# Substitutions in a minibinder against pyridoxamine 5'-phosphate oxidase

A surface that mixes hydrophobic side chains, exposed backbone and charged residues poses an awkward problem: a binder must displace water while compensating the polar groups it covers. Here that surface belonged to pyridoxamine 5'-phosphate oxidase from Streptomycetaceae, and the binder was a helical protein of 75 residues. All structures and binding outcomes below were computed, not measured.

Target sequence: MEETSGTQDAGGPAEGAARAGCPDGIRRALAEHTTVTLAYADEDGPQACAVLYAAGTTPDGAPALYFVTAAHTRHGRALGRPGARAAFTVQRDGQEWSGLRGVQGRGGCRPLSGAERDAGWRAYTARFPFVAADDRLRAALERTALWELRPDWLRLIDNAQGFGHKEEWGV

Starting binder: GLTEKINAVIDGILKVLEEVEEPDPEMESALQRFIMLFKYLSDNPDNEAARQRAYEALQENYAEVKRLKAEIEAQ

Structure prediction before any mutation:
């Protein structure tokens, strides 16, 4: 437990934003992965899916996960329903318990448009440059929708820092 | 050659994905697997064995998206 023992981050909020700073340890852990498992509810009950994602910071400085999935379908309407929250996890496969490391969280999902979409797309293609490099793939993914999951709660588990080590952030 | 075969399968997959109006979670997973195969090709541009493996996986992904599209349309 060395996220400054729960005391306030001396550095304050992330630069360019009004929001309190998500701890660097959590931001780093989010950036270490390329696949997130999302969990959400629809009319058939609980659903889960894995998507490629890029970790980033919104223009207002909040942590964000950017990903591509359908927007104007039963799936997309359930994922982005106003007031709904998706849960998620990111971790490496095949971890030994003594080195278990991963992030879980919750937040709202929405498809992006305009300047927010352009910023998210830049983050996504920076993480996955092959998407921008192939015109066919780029066009296909641009037709699908660029989404933002904005966490309102995050938890890092990192047993390498001691059994049961946790760091949390929330709004 | 192999490049032409890869491009033809990619084009086929993209056409199927474009034609599905109401993808379900299984089709969304198939899209993510397709993107991962693209990444694998991008990461291995000079590796002929890797490119052959990617081609075989793309053929499976193509069969998968066609089957899923048919199932969605039958609902």
């Amino acid at each position: 437990m060395e996220e400054t023992s729960g005391t306030q981050d001396a550095g304050g909020p992330a630069e360019g934003a009004a929001r309190a700073g998500c701890p660097d340890g959590i931001r780093r852990a989010l950036a270490e992965h390329t696949t997130v498992t999302l969990a959400y509810a629809d009319e058939d009950g609980p659903q889960a899916c894995a998507v490629l994602y890029a970790a980033g910071t919104t223009p207002d400085g909040a942590p964000a996960l950017y990903f591509v999935t359908a927007a104007h379908t039963r799936h997309g309407r359930a994922l982005g329903r106003p007031g709904a929250r998706a849960a998620f996890t990111v971790q490496r496969d095949g971890q030994e318990w003594s080195g278990l490391r991963g992030v879980q969280g919750r937040g709202g999902c929405r498809p992006l448009s305009g300047a927010e979409r352009d910023a998210g797309w830049r983050a996504y293609t920076a993480r996955f440059p092959f998407v921008a490099a192939d015109d066919r793939l780029r066009a296909a993914l641009e037709r699908t929708a660029l989404w933002e999951l904005r966490p309102d709660w995050l938890r890092l588990i990192d047993n390498a820092q001691g059994f049961g080590h946790k760091e949390e952030w929330g709004v | 050659g192999l490049t032409e075969k890869i491009n033809a399968v990619i084009d086929g997959i993209l056409k199927v994905l474009e034609e599905v109006e109401e993808p379900d979670p299984e089709m969304e997973s198939a899209l993510q697997r397709f993107i991962m195969l693209f990444k694998y090709l991008s990461d291995n541009p000079d590796n002929e064995a890797a490119r052959q493996r990617a081609y075989e996986a793309l053929q499976e992904n193509y069969a998968e998206v066609k089957r899923l599209k048919a199932e969605i349309e039958a609902q």

Each mutant was built on and compared with the best design so far, the parent sequence. Substituted positions always belong to the binder.

## L to F at position 31

L31, in the binder's second helix, only grazed the target's L141. With phenylalanine there, the predicted hold on the target was stronger, and the mutant became the parent sequence. The ring lay against target L141 and T144, although the gain could have come as much from removing leucine as from adding this packing.

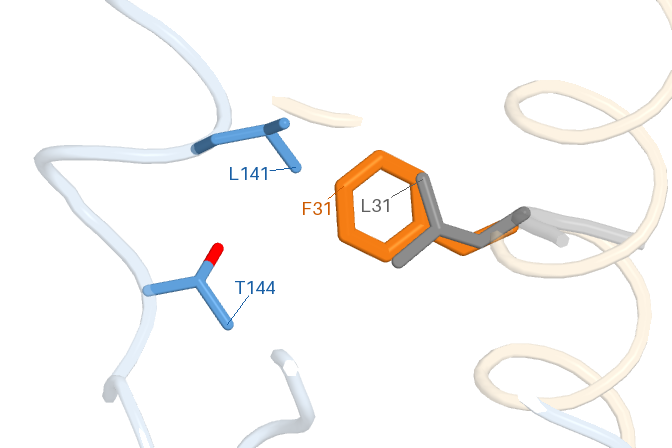
L to F at position 31 beside L141 and T144, with the old side chain gray, the new one orange and target residues blue. Here and below, any dashes link polar atoms that lie close in one sampled model; a bond that most other predictions lack is treated as absent in the text.

## K to F at position 39

K39 rested against the target's T34, L52, F128 and F130. Phenylalanine was predicted to make a poorer binder. It touched the same residues, so the contacts did not explain the loss; lysine's charge or flexibility may have mattered.

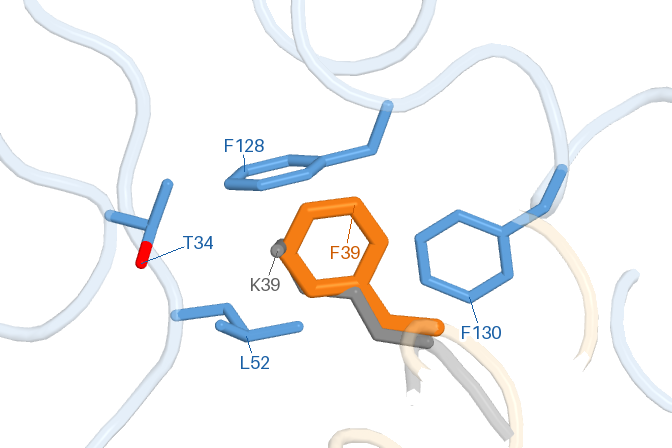
K to F at position 39, with target T34, L52, F128 and F130.

## Q to I at position 32

Q32 lay against target V51 and hydrogen-bonded to the backbone of V68. The mutant's computed affinity came out far behind. Isoleucine merely brushed target A50 and V51, and its lack of an amide probably left the strand backbone without a polar partner.

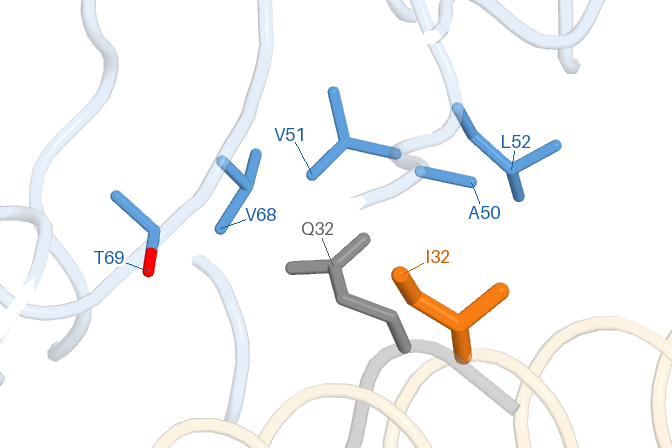
Q to I at position 32, with target A50, V51, L52 and V68.

## E to Y at position 22, E to L at 28, Q to V at 32

E22 skimmed target H72, T73 and R77, while E28 hydrogen-bonded to target T69 and Q32 to the V68 backbone. After these substitutions, the modelled binder held on far more loosely. It could not be placed reliably on the target, so lost hydrogen bonding was only a plausible cause.

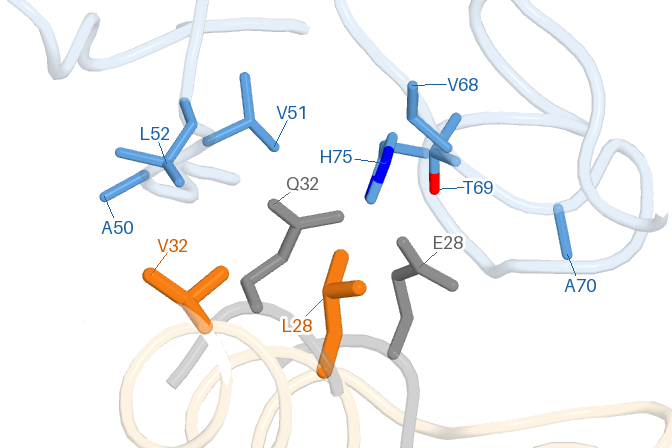
E to L at position 28 and Q to V at 32, with target V51, V68 and T69.

## L to H at position 14, P to A at 25, F to L at 38

L14 leaned on target R136, P25 grazed target R74 and H75, and F38 covered target F130, D134 and L137. This mutant was expected to bind about as tightly as the parent sequence, which was retained. Histidine still met R136, and leucine kept F130 and L137. Contacts gained and lost elsewhere may have balanced out.

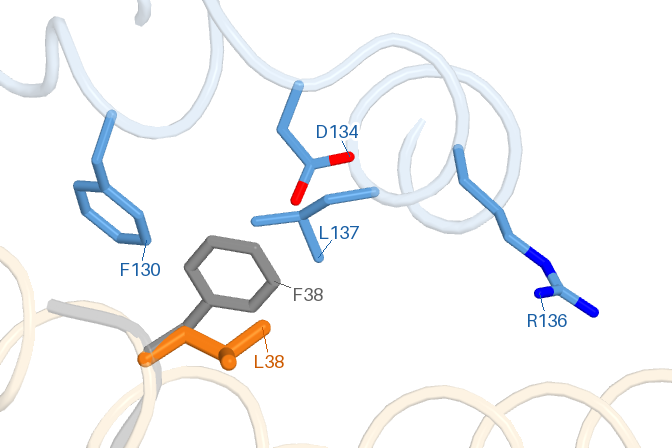
F to L at position 38, with target F130, D134, R136 and L137.

## D to E at position 11, E to P at 22, E to Q at 28

D11 formed a salt bridge with target R136, E22 lightly touched the target around T73, and E28 hydrogen-bonded to target T69. In this mutant, the predicted hold was far weaker. Both the salt bridge and the hydrogen bond survived, though binder M36 lost target A50. Removing negative charges or stiffening the loop with proline might have been responsible, but the effects could not be separated.

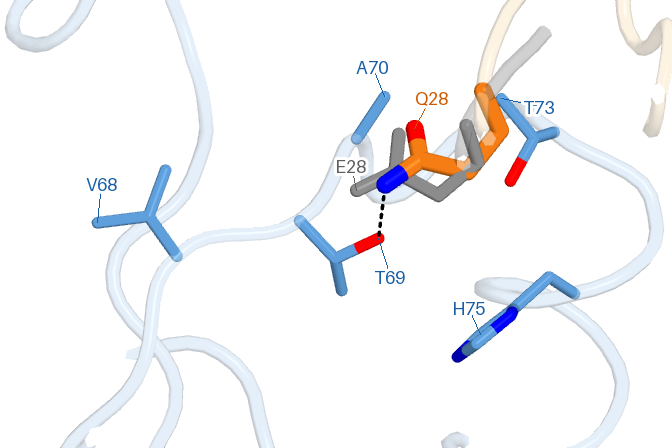
E to Q at position 28, with target T69, A70 and H75.

## K to Q at position 39

K39 spanned the target's T34, L52, F128 and F130. Glutamine was predicted to leave a poorer binder. It kept only F130, and binder I35 and M36 also lost packing. Since phenylalanine had preserved the contacts and still fallen behind, lysine's combination of reach and charge seemed to count.

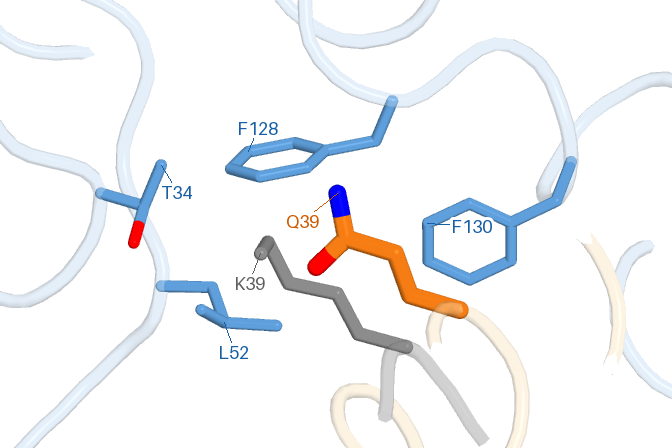
K to Q at position 39, with target T34, L52, F128 and F130.

## F to A at position 31

F31 sat against target L141 and T144. The alanine mutant's computed affinity came out about even, and the parent sequence kept phenylalanine. Alanine made no persistent target contact, which argued against ring packing as the source of the earlier gain. Perhaps leucine had simply fitted this position poorly.

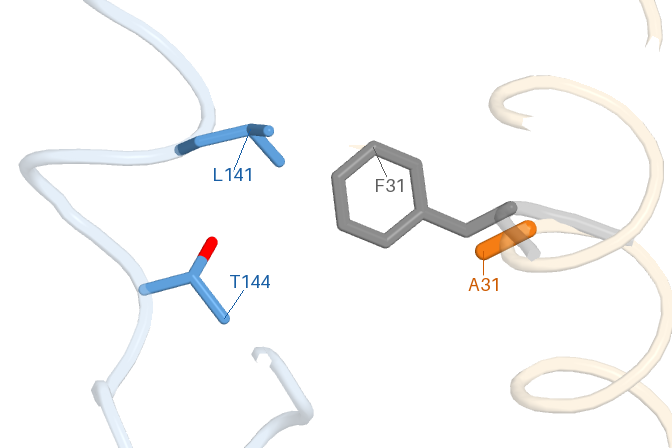
F to A at position 31, with target L141 and T144.

## I to L at position 35

I35 nestled among target L52, F130 and L141. With leucine, the modelled binder held on more tightly, and the substitution was carried forward. L35 met target L52 and L137, while binder Q32 regained a hydrogen bond to the L52 backbone. Moving the side-chain branch away from the helix may have let it seat better.

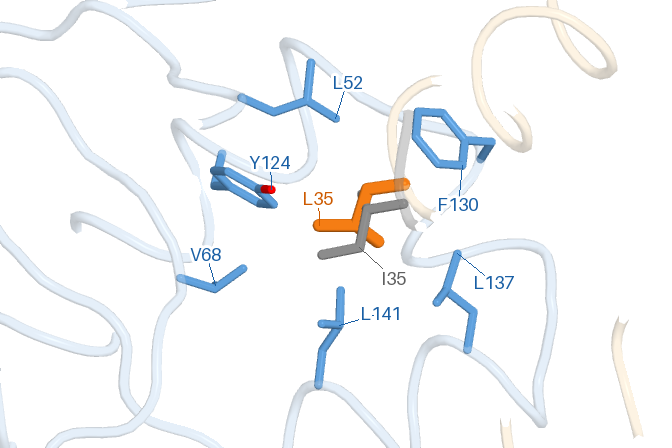
I to L at position 35, with target L52, F130, L137 and L141.

## E to N at position 22, P to Q at 23, Q to Y at 32

E22 and P23 rested on target T73; Q32 touched target A50 and V51 and hydrogen-bonded to the L52 and V68 backbone. The mutant was expected to bind less tightly. Tyrosine packed along the strand and hydrogen-bonded to target T35, but the backbone bonds vanished and the binder's loop lost most of its contact. Either loss could have contributed.

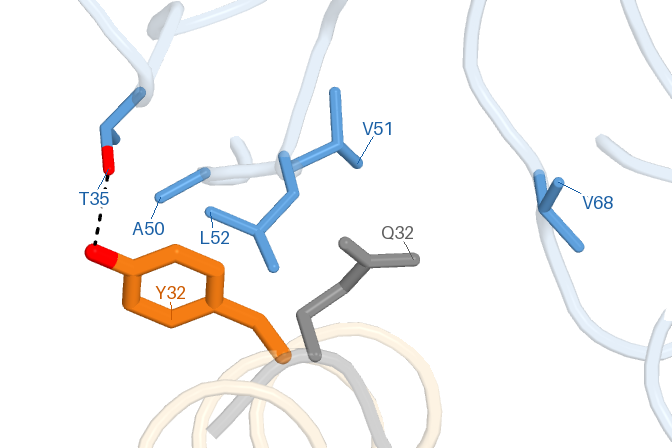
Q to Y at position 32, with target T35, A50, V51, L52 and V68.

## L to E at position 14, E to F at 28, M to H at 36

L14 contacted target R136, E28 hydrogen-bonded to target T69, and M36 covered target A50 and L52. The mutant's predicted hold was much weaker. F28 spread over target C49, V51, F67, T69 and H75, H36 hydrogen-bonded to target T35, and E14 scarcely reached the target. The new contacts apparently could not repay what was lost, though no single substitution could be blamed.

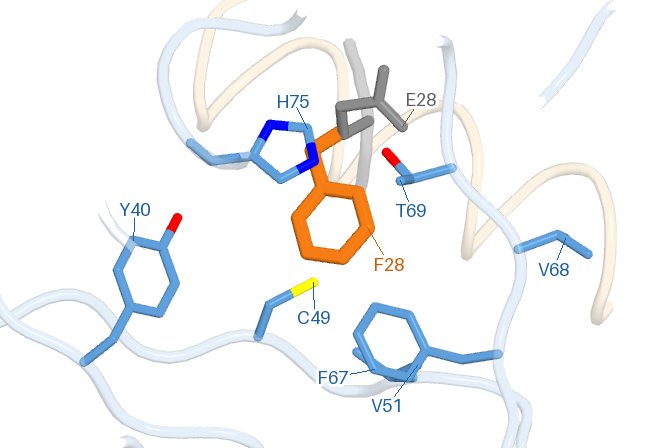
E to F at position 28, with target C49, V51, F67, T69 and H75.

## E to P at position 18, E to D at 22, D to N at 24

E18 lay against target R143 and E22 against target T73, while D24 had no lasting partner. Together, the substitutions were predicted to make a better binder, and all entered the parent sequence. D22 formed a salt bridge with target R77, whereas P18 and N24 made no stable contact. Binder P23 moved onto target A70 and A71, and E28 traded its hydrogen bond to target T69 for one to the A70 backbone. A repositioned loop seemed the likely benefit, with credit going to the set.

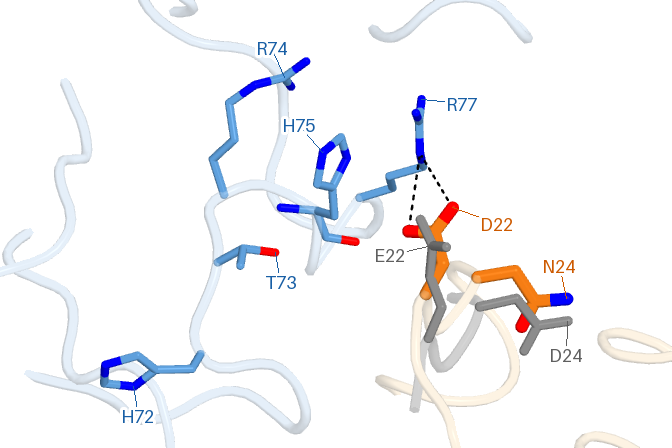
E to D at position 22 and D to N at 24, with target T73 and R77.

## N to W at position 7, P to F at 25, E to M at 28

N7 hydrogen-bonded to target R136, P25 touched target Q47, and E28 bonded to the target's A70 backbone. The computed affinity fell far behind that of the parent sequence. The binder shifted, setting tryptophan against target D134 and R136, phenylalanine against C49 and methionine against A50. Added bulk or the loss of glutamate's hydrogen bond may have displaced it.

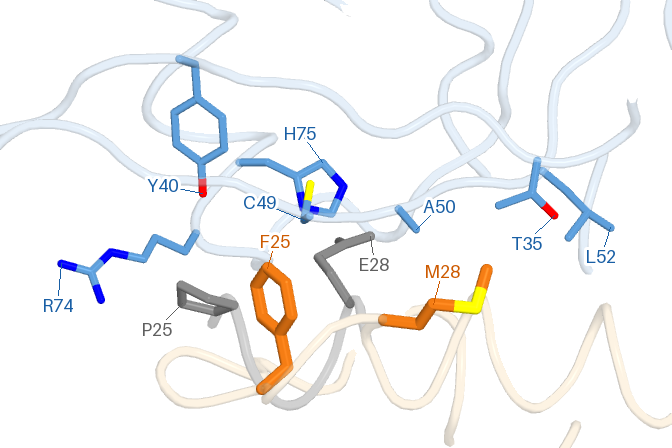
E to M at position 28 and P to F at 25 near target C49 and A50, with the old binder overlaid on the new pose.

## N to F at position 24

N24, in the binder's loop, had no persistent contact with the target. After the substitution, the modelled binder held on far more loosely. Phenylalanine found no partner either, but neighbouring P23 lost target A70 and A71, suggesting an indirect effect through the shape of the loop.

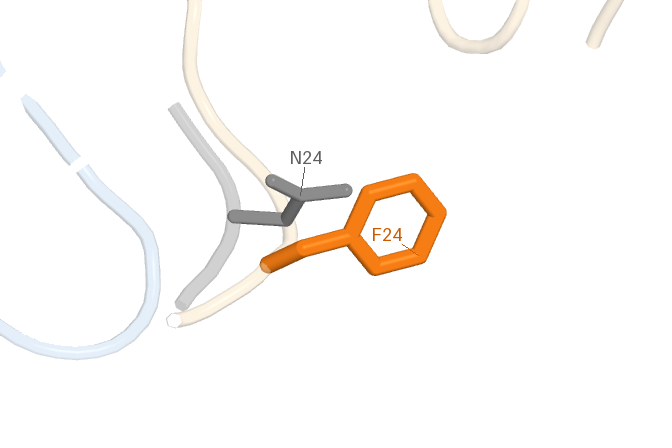
N to F at position 24, with no target residue near enough to draw.

## Q to F at position 32

Q32 touched target A50 and V51 and hydrogen-bonded to the backbone of L52 and V68. This mutant was expected to bind much less tightly. The ring packed against target T35, A50, V51 and L52 without those bonds. As with isoleucine, a hydrophobic side chain seemed unable to replace the amide.

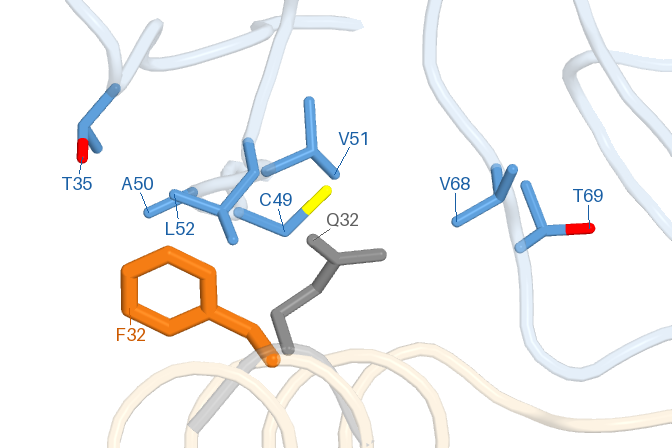
Q to F at position 32, with target T35, A50, V51, L52 and V68.

## P to E at position 23, E to V at 28, F to L at 38

P23 rested on target A70 and A71, E28 bonded to the target's A70 backbone, and F38 covered target F130, D134 and L137. The mutant's predicted hold was far weaker. The new glutamate moved to target T73 and valine to H75, while leucine lost D134. Because that leucine had appeared in a neutral mutant, the changes at 23 and 28 were the likelier causes.

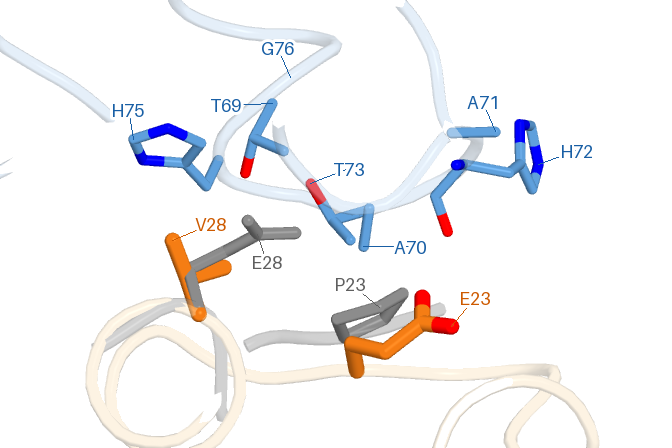
E to V at position 28 and P to E at 23, with target A70, A71, T73 and H75.

## The resulting design and what the target wants

The best design combined E to P at position 18, E to D at 22, D to N at 24, L to F at 31 and I to L at 35. It was predicted to bind far better than the starting binder, with a confidently modelled interface.

Final binder: GLTEKINAVIDGILKVLPEVEDPNPEMESAFQRFLMLFKYLSDNPDNEAARQRAYEALQENYAEVKRLKAEIEAQ

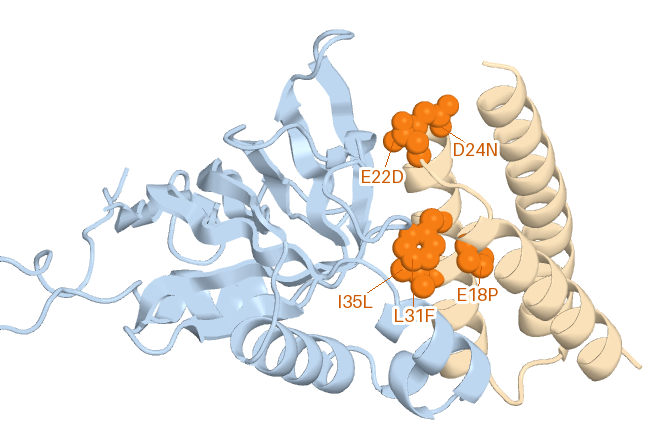
The final complex, with the target pale blue, the binder pale orange and side chains that differ from the start as orange spheres.

The predictions favored a helix with polar anchors amid hydrophobic packing. The clearest was glutamine at 32, bonded to the target's L52 and V68 backbone. Glutamate at 28 looked similarly valuable, though it was never changed alone. Leucine was preferred to isoleucine at 35, and lysine to phenylalanine or glutamine at 39. Binder M36 and F38 supplied further packing against target L52 and F130 respectively, while position 31 accepted either phenylalanine or alanine.

At the edges, the favored design paired binder D11 and D22 with target R136 and R77, and kept P23 and N24 in its loop. The predictions argued against trading the polar anchors for hydrophobic or aromatic side chains, even when these added contacts, and against phenylalanine at 24, even though that position made no steady contact with the target.